# An antibody Fv against the strand and helix face of KhpA

The binder covered a surface of the RNA-binding protein KhpA where β-strands run beside helices, mixing hydrophobic side chains with aspartates and arginines. Structures and effects on binding were all computed, not measured.

Target: MLEEALEHLVKGIVDNPDDVQVASRNLRRGRVLEVRVHPDDLGKVIGRNGRTARALRTVVGAIGGRGVRVDLVDVDHVR

Starting Fv: VH: QVQLQESGPGLVKPSETLSLTCAVSGHSIGSASIWGWIRQPPGRGLEWIGSILGNGYPWTNPSLKSRATISVDTSKNQFSLKLNSVTAADTAVYYCARRYSLFGGFEYWGQGTLVTVSS VL: DIQLTQSPSFLSASVGDRVTIICRASQGVDGDLAWYQQKPGKAPKLLIYAADELESGVPSRFSGSGSGTEFTLTISSLQPEDFATYYCQQSIWLGVTFGQGTKVEIK

Predicted starting complex, target first:
Amino acid sequence: MLEEALEHLVKGIVDNPDDVQVASRNLRRGRVLEVRVHPDDLGKVIGRNGRTARALRTVVGAIGGRGVRVDLVDVDHVR
Amino acid sequence: QVQLQESGPGLVKPSETLSLTCAVSGHSIGSASIWGWIRQPPGRGLEWIGSILGNGYPWTNPSLKSRATISVDTSKNQFSLKLNSVTAADTAVYYCARRYSLFGGFEYWGQGTLVTVSS
Amino acid sequence: DIQLTQSPSFLSASVGDRVTIICRASQGVDGDLAWYQQKPGKAPKLLIYAADELESGVPSRFSGSGSGTEFTLTISSLQPEDFATYYCQQSIWLGVTFGQGTKVEIK
Repeated sequence: MLEEALEHLVKGIVDNPDDVQVASRNLRRGRVLEVRVHPDDLGKVIGRNGRTARALRTVVGAIGGRGVRVDLVDVDHVR
Repeated sequence: QVQLQESGPGLVKPSETLSLTCAVSGHSIGSASIWGWIRQPPGRGLEWIGSILGNGYPWTNPSLKSRATISVDTSKNQFSLKLNSVTAADTAVYYCARRYSLFGGFEYWGQGTLVTVSS
Repeated sequence: DIQLTQSPSFLSASVGDRVTIICRASQGVDGDLAWYQQKPGKAPKLLIYAADELESGVPSRFSGSGSGTEFTLTISSLQPEDFATYYCQQSIWLGVTFGQGTKVEIK
């Protein structure tokens, strides 16, 4: 639902939509939506002066509530 | 295991360019990682210099933007810092580091290299 | 620019003490705050990310809390290896800012 919506938005931004992955991770203070994209697309998702990443965080926060956050994560990051 | 190792001259003369390289092993620098330079004057706190994406997109501390250049060489799996027109105030331990996410912390650091600016 | 101010700058404590360090931000940082430990001659070590999440391998006596502009690092029972300098760090808008540090000394 929220993951699918964010995935859809990010696929609309990037040049490599088939590489977009959105996964949810539960933290103590709520949920983090972890966005993974092709390395060549990371700059597009960040946007000039971070404006695109900020907008994504704002939209997801408005829909999902204060406990839901968005992060752009390296595909090789393991927790 | 991701490992980072700084290298470069330990002594630089005033007004010259400080040039450092970070060799990365155990991970491709061209991936979606965020690579950073941080410095620490002796006995002082940490100052972020700048970061760079694996595709070469950099951003730097506004206080250093006119003097600092960060670059990536994917063929050597390295990223680099150049700091122009150095003074004694640029004497510090210089660290390279990897950040796993845009809003996360730096989980891997090099051991640091002292650069002294002195005539 | 977001400024981070730590309190206190210096702290003397005994083994077993509960230690609390505060980091205040000049603007809200949405809970995207990290804490580091640094021992002399060593690189900083990440302890806490996302304000209150413990990095893998970090002892459970370390904890983080806070939101908005005020954040706290707590060591529930200080151990000999915890005497170090601690830094908070934010990176909410691409730029990275560190607090000035808090040195925890043995007393």

Numbering is sequential along each chain. Binder residues are marked VH or VL, and unmarked residues belong to the target. Each variant was compared with the parent sequence, the best design at that point.

## The light-chain rim and CDR-H1

VL E55→W/S56→Q/L94→H was predicted to diminish binding. VL E55 and VL S56 had only grazed R79, whereas VL L94 had rested against I46, N49 and G50. A polar histidine may suit that patch less well, but the variant could not be placed reliably, so the cause remained uncertain.

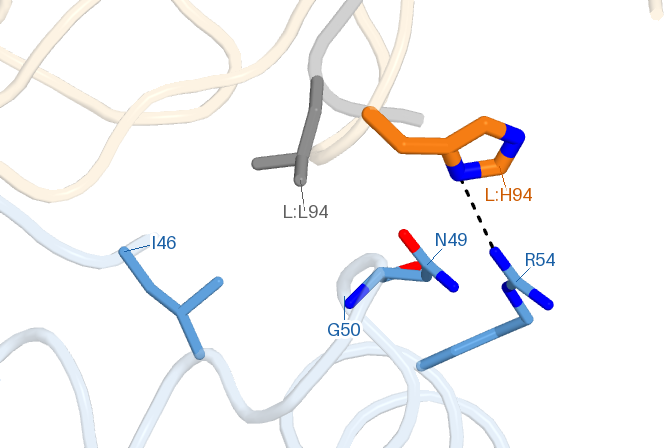
VL L94→H near I46, N49, G50 and R54, with the old side chain gray, the new one orange and target residues blue. Throughout, dashed lines are the polar contacts of just the one model drawn; the text counts only contacts that most of the models share.

With VH A32→W and VL Y49→D, predicted affinity was lower. The alanine had touched D74, and the tryptophan spread across P39, L42 and V73 to V75. The aspartate replaced the tyrosine's packing and hydrogen bond to R79 with a salt bridge. However, VH H27 and the VH S33 backbone lost hydrogen bonds to D74, suggesting that the large ring disturbed CDR-H1.

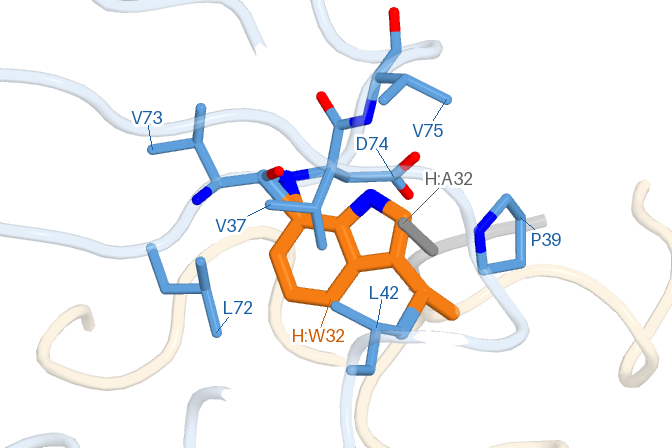
VH A32→W beside P39, L42, V73, D74 and V75.

The predicted effect of VH A32→G/S33→H/Y100→R was negative. Glycine made little contact, and histidine reached D76 but lacked the serine's side-chain hydrogen bond to D74. VH Y100 had paired with the D74 backbone and lain against H77, while arginine lost both contacts and brought positive charge near R25. VH H27 and VH R98 also let go of D74, so weaker anchoring there was a plausible cause.

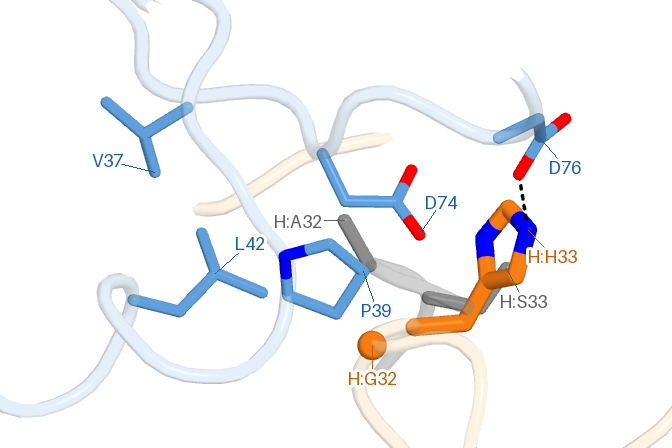
VH A32→G/S33→H near P39, L42, D74 and D76.

## CDR-H3 and the target strand

VH A32→G/F103→Y was predicted to boost binding. Tyrosine kept the phenylalanine's packing on R57 and D71 and its backbone hydrogen bond to D71. Glycine gave up packing on D74, but neighboring VH S31 gained a backbone pairing with V75 and contact with D76, and VH Y100 bonded to R79. Removing the methyl group may have let CDR-H1 settle against the target, although neither substitution was tested alone. Both were carried forward.

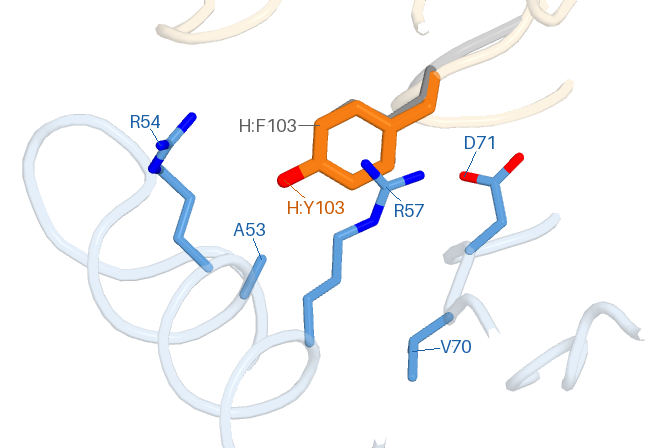
VH F103→Y beside R54, R57 and D71.

Predicted affinity was much lower for VH L102→S/Y103→F with VL W93→F. Serine kept the backbone bonds to D71 and L72 and added side-chain ones, but lost the leucine's packing on I46 and L72. VH F103 shifted from R57 toward V32 and R69, while VL F93 left R54 for I46, A53 and R57. The extra hydrogen bonds probably could not repay the lost hydrophobic contact.

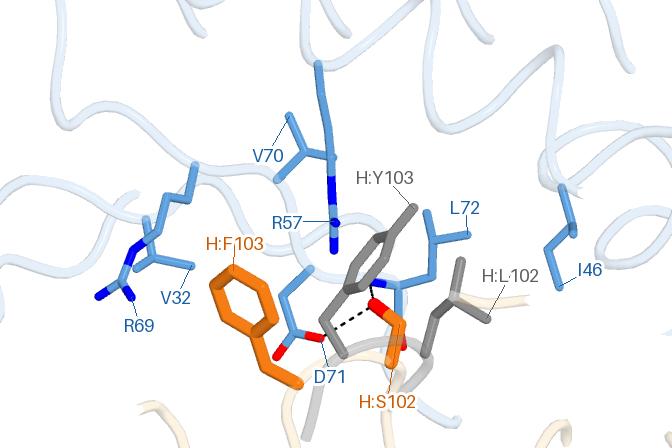
VH L102→S/Y103→F among V32, I46, R57, R69, D71 and L72.

VH G32→I/W35→L/Y103→Q was far less likely to bind, by the model, and yielded no trustworthy arrangement of the complex. It put a branched side chain close to D74 and removed the ring that had covered R57 and D71. VH W35 had made no stable target contact but may have supported the loops. The effects could not be separated.

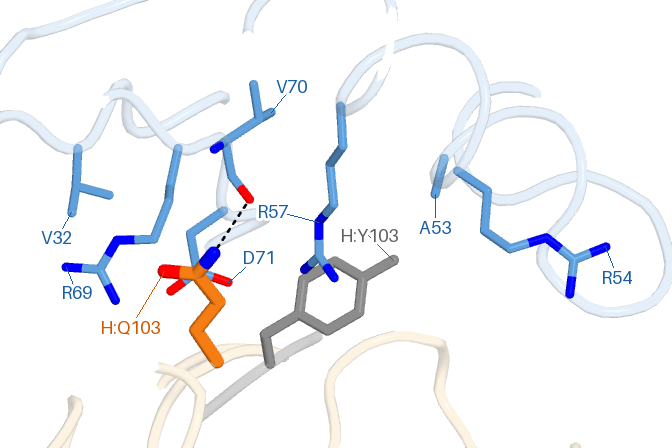
VH Y103→Q near R57, R69 and D71.

## The helical patch and its borders

VH G30→K with VL D30→E left predicted affinity about unchanged, and the parent sequence was kept. Lysine, like glycine, only brushed P39. The longer glutamate turned a marginal contact with R57 into a salt bridge, while VH S31 lost its contacts with V75 and D76. These changes may have offset each other, or the salt bridge may have been worth little.

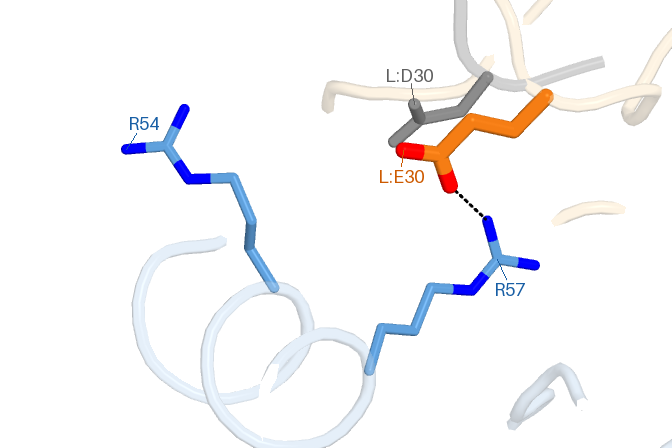
VL D30→E beside R54 and R57.

For VH W59→Y with VL L94→F, the predicted effect was negative. Tyrosine reached I46, which the tryptophan had not steadily contacted. Phenylalanine, however, only skimmed G50 where leucine had fitted against I46, N49 and G50, and VH S31 lost its pairing with V75. The patch seemed to suit a branched aliphatic side chain better than a flat ring.

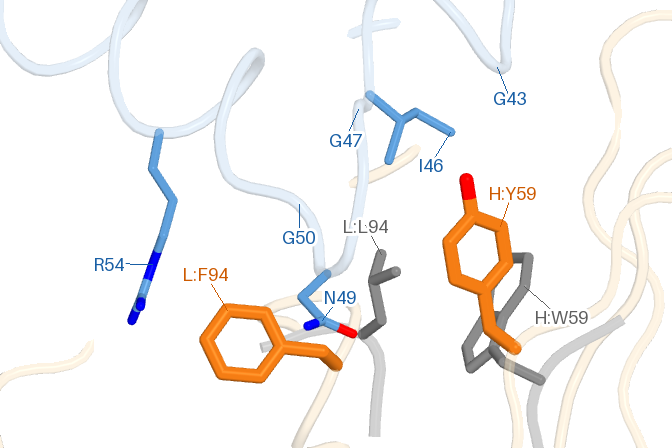
VL L94→F and VH W59→Y around I46, N49 and G50.

VH L102→W with VL Y49→R lowered predicted affinity. Tryptophan preserved the leucine's packing on I46 and L72 and its backbone bonds. Arginine replaced a favorable contact with R79 by a like charge, and VL E55 lost its salt bridge to that residue. Repulsion was a reasonable explanation, though a cost from the tryptophan's bulk could not be excluded.

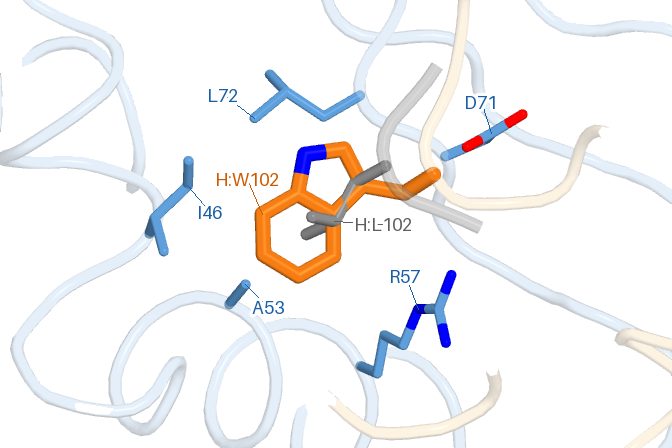
VH L102→W beside I46, D71 and L72.

VH G32→M with VL Y49→W was predicted to diminish binding sharply. Methionine packed widely, on V37, P39, L42, D74 and V75, and tryptophan added L27 while losing the hydrogen bond to R79. Meanwhile VH H27 and VH S31 lost their bonds to D74, and VH S31 its pairing with V75. As with tryptophan at VH 32, added packing appeared to displace the loop's polar contacts.

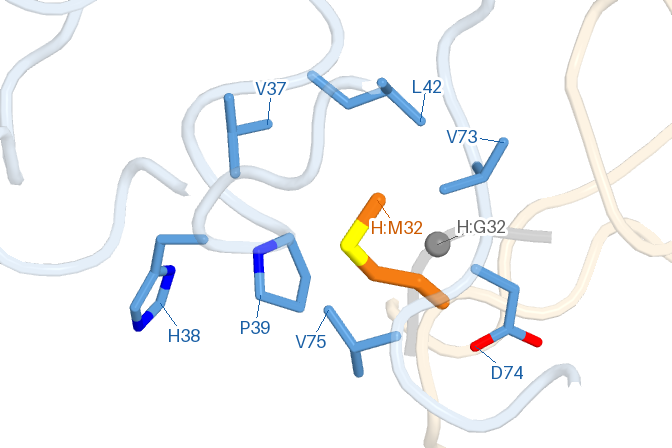
VH G32→M among V37, P39, L42, D74 and V75.

## The arginines facing VL

With VL G31→S/I92→N/W93→V, predicted affinity was higher. Serine formed a hydrogen bond to R29, which glycine had hardly reached. Valine largely gave up the tryptophan's packing on R54, and VL N92 bonded to that arginine through its backbone, where isoleucine had made no lasting contact. VH L53 also regained L42. These arginines may prefer hydrogen-bond acceptors to a bulky neighbor, but no single substitution could be credited. All were retained in the new parent sequence.

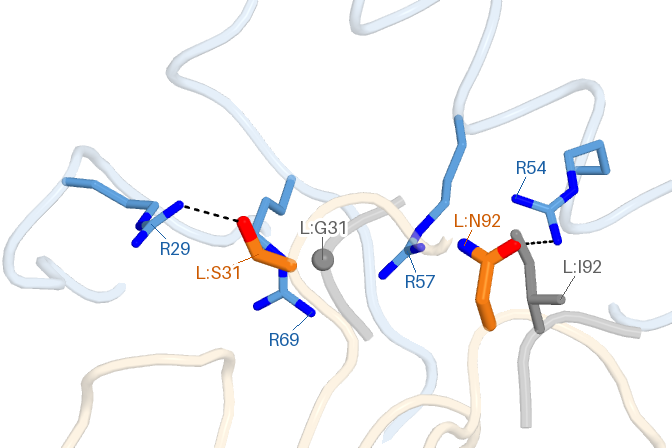
VL G31→S/I92→N near R29, R54 and R57.

The predicted effect of VH W59→Y with VL D30→E was neutral, and neither was adopted. Tyrosine made only a faint new contact with I46, glutamate again bridged to R57, and VH S31 lost its pairing with V75. The apparent tolerance of VH Y59 pointed tentatively to VL L94→F as the cause of the earlier decline.

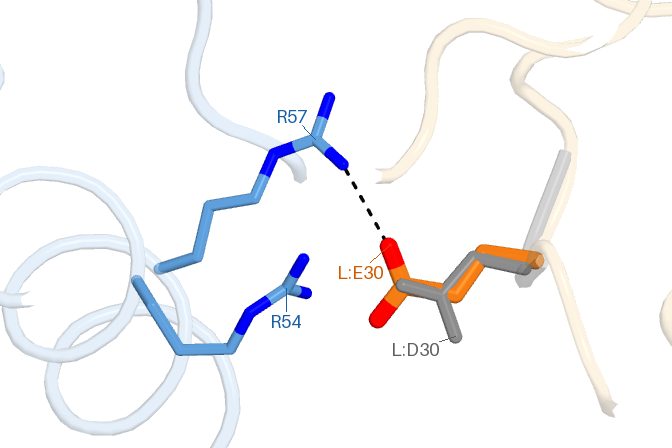
VL D30→E facing R54 and R57.

VL D32→N/E53→D made binding much less likely, by the model. VL D32 had formed salt bridges with R57 and R69, whereas neutral asparagine kept just a hydrogen bond to R57. The shorter VL D53 picked up R69 but lost the glutamate's packing and hydrogen bond at R28, and VL G66 released R29. Removing the charge between R57 and R69 was probably costly, though the shortened side chain may have contributed.

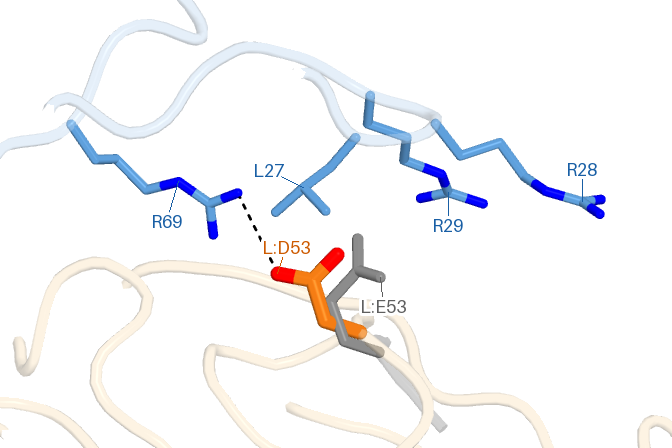
VL E53→D near L27, R28, R29 and R69.

## The VH contacts at D71 and D74

Predicted affinity fell steeply with VH G32→V/Y103→Q. No dependable binding geometry emerged, so new contacts could not be assessed. As in the earlier glutamine variant, a β-branched residue replaced the glycine near D74 while the ring over R57 and D71 was removed, and either could have been responsible.

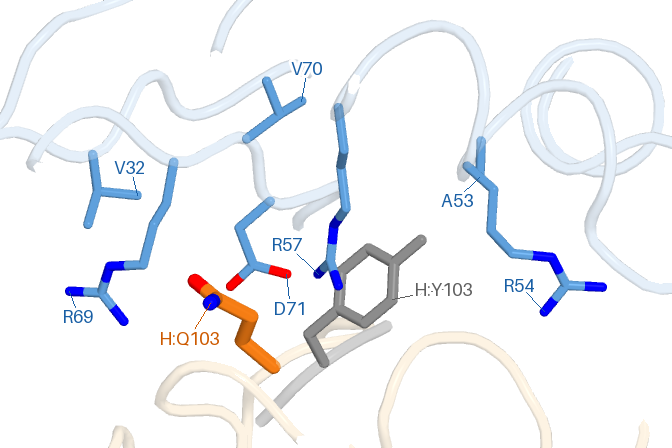
VH Y103→Q among V32, R57, R69 and D71.

VH S33→Y/Y103→V with VL D52→E had a strongly negative predicted effect. VH Y33 leaned on H77 and lost the serine's bonds to D74, as VH H27 and VH S31 lost theirs. Valine kept the backbone bond to D71 but left R57 for V32 and R69. Glutamate touched R29 without the aspartate's salt bridge. Each substitution removed a contact, and the collapse around D74 was probably important.

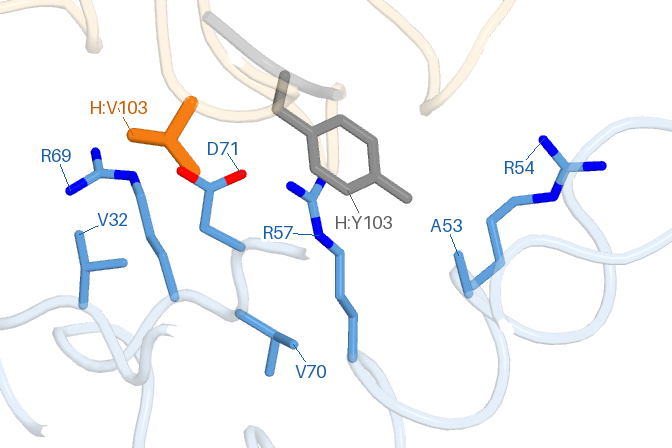
VH Y103→V near V32, R57, R69 and D71.

## What this surface asks of a binder

The best design combined VH A32→G/F103→Y with VL G31→S/I92→N/W93→V. Its predicted affinity was far higher than that of the starting Fv, and its interface was modelled with confidence.

Final Fv: VH: QVQLQESGPGLVKPSETLSLTCAVSGHSIGSGSIWGWIRQPPGRGLEWIGSILGNGYPWTNPSLKSRATISVDTSKNQFSLKLNSVTAADTAVYYCARRYSLYGGFEYWGQGTLVTVSS VL: DIQLTQSPSFLSASVGDRVTIICRASQGVDSDLAWYQQKPGKAPKLLIYAADELESGVPSRFSGSGSGTEFTLTISSLQPEDFATYYCQQSNVLGVTFGQGTKVEIK

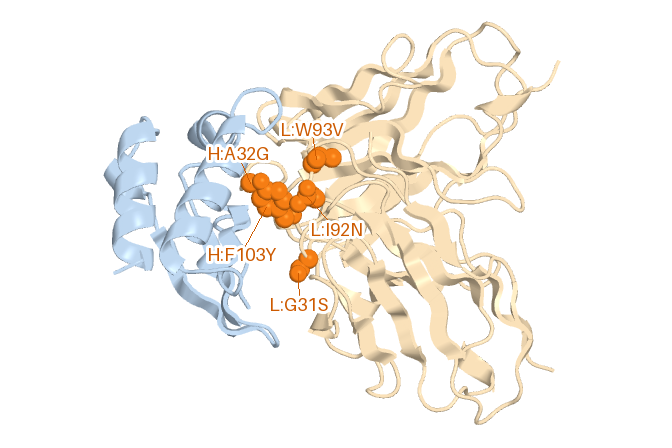
The final complex, with the target pale blue, the binder pale orange and side chains that differ from the start as orange spheres.

The predictions favored a binder that gripped D71 to V75 through backbone hydrogen bonds and surrounded D74 with VH H27, VH S31, VH S33 and VH R98. That arrangement went best with glycine at VH 32 and serine at VH 33. They also favored leucines at VH 102 and VL 94 around I46, and an aromatic ring at VH 103, tyrosine in the best design, against R57 and D71.

For the arginines, the model preferred acidic or small polar partners: VL D32 between R57 and R69, VL S31 and VL D52 at R29, VL E53 at R28, and the VL N92 backbone at R54. Since substitutions always came in groups, these preferences remained inferences. The changes to avoid, by these predictions, were bulk at VH 32 or VH 33, positive charge near R25 or R79, loss of the charge at VL 32, and new contacts gained at the expense of the bonds to D74.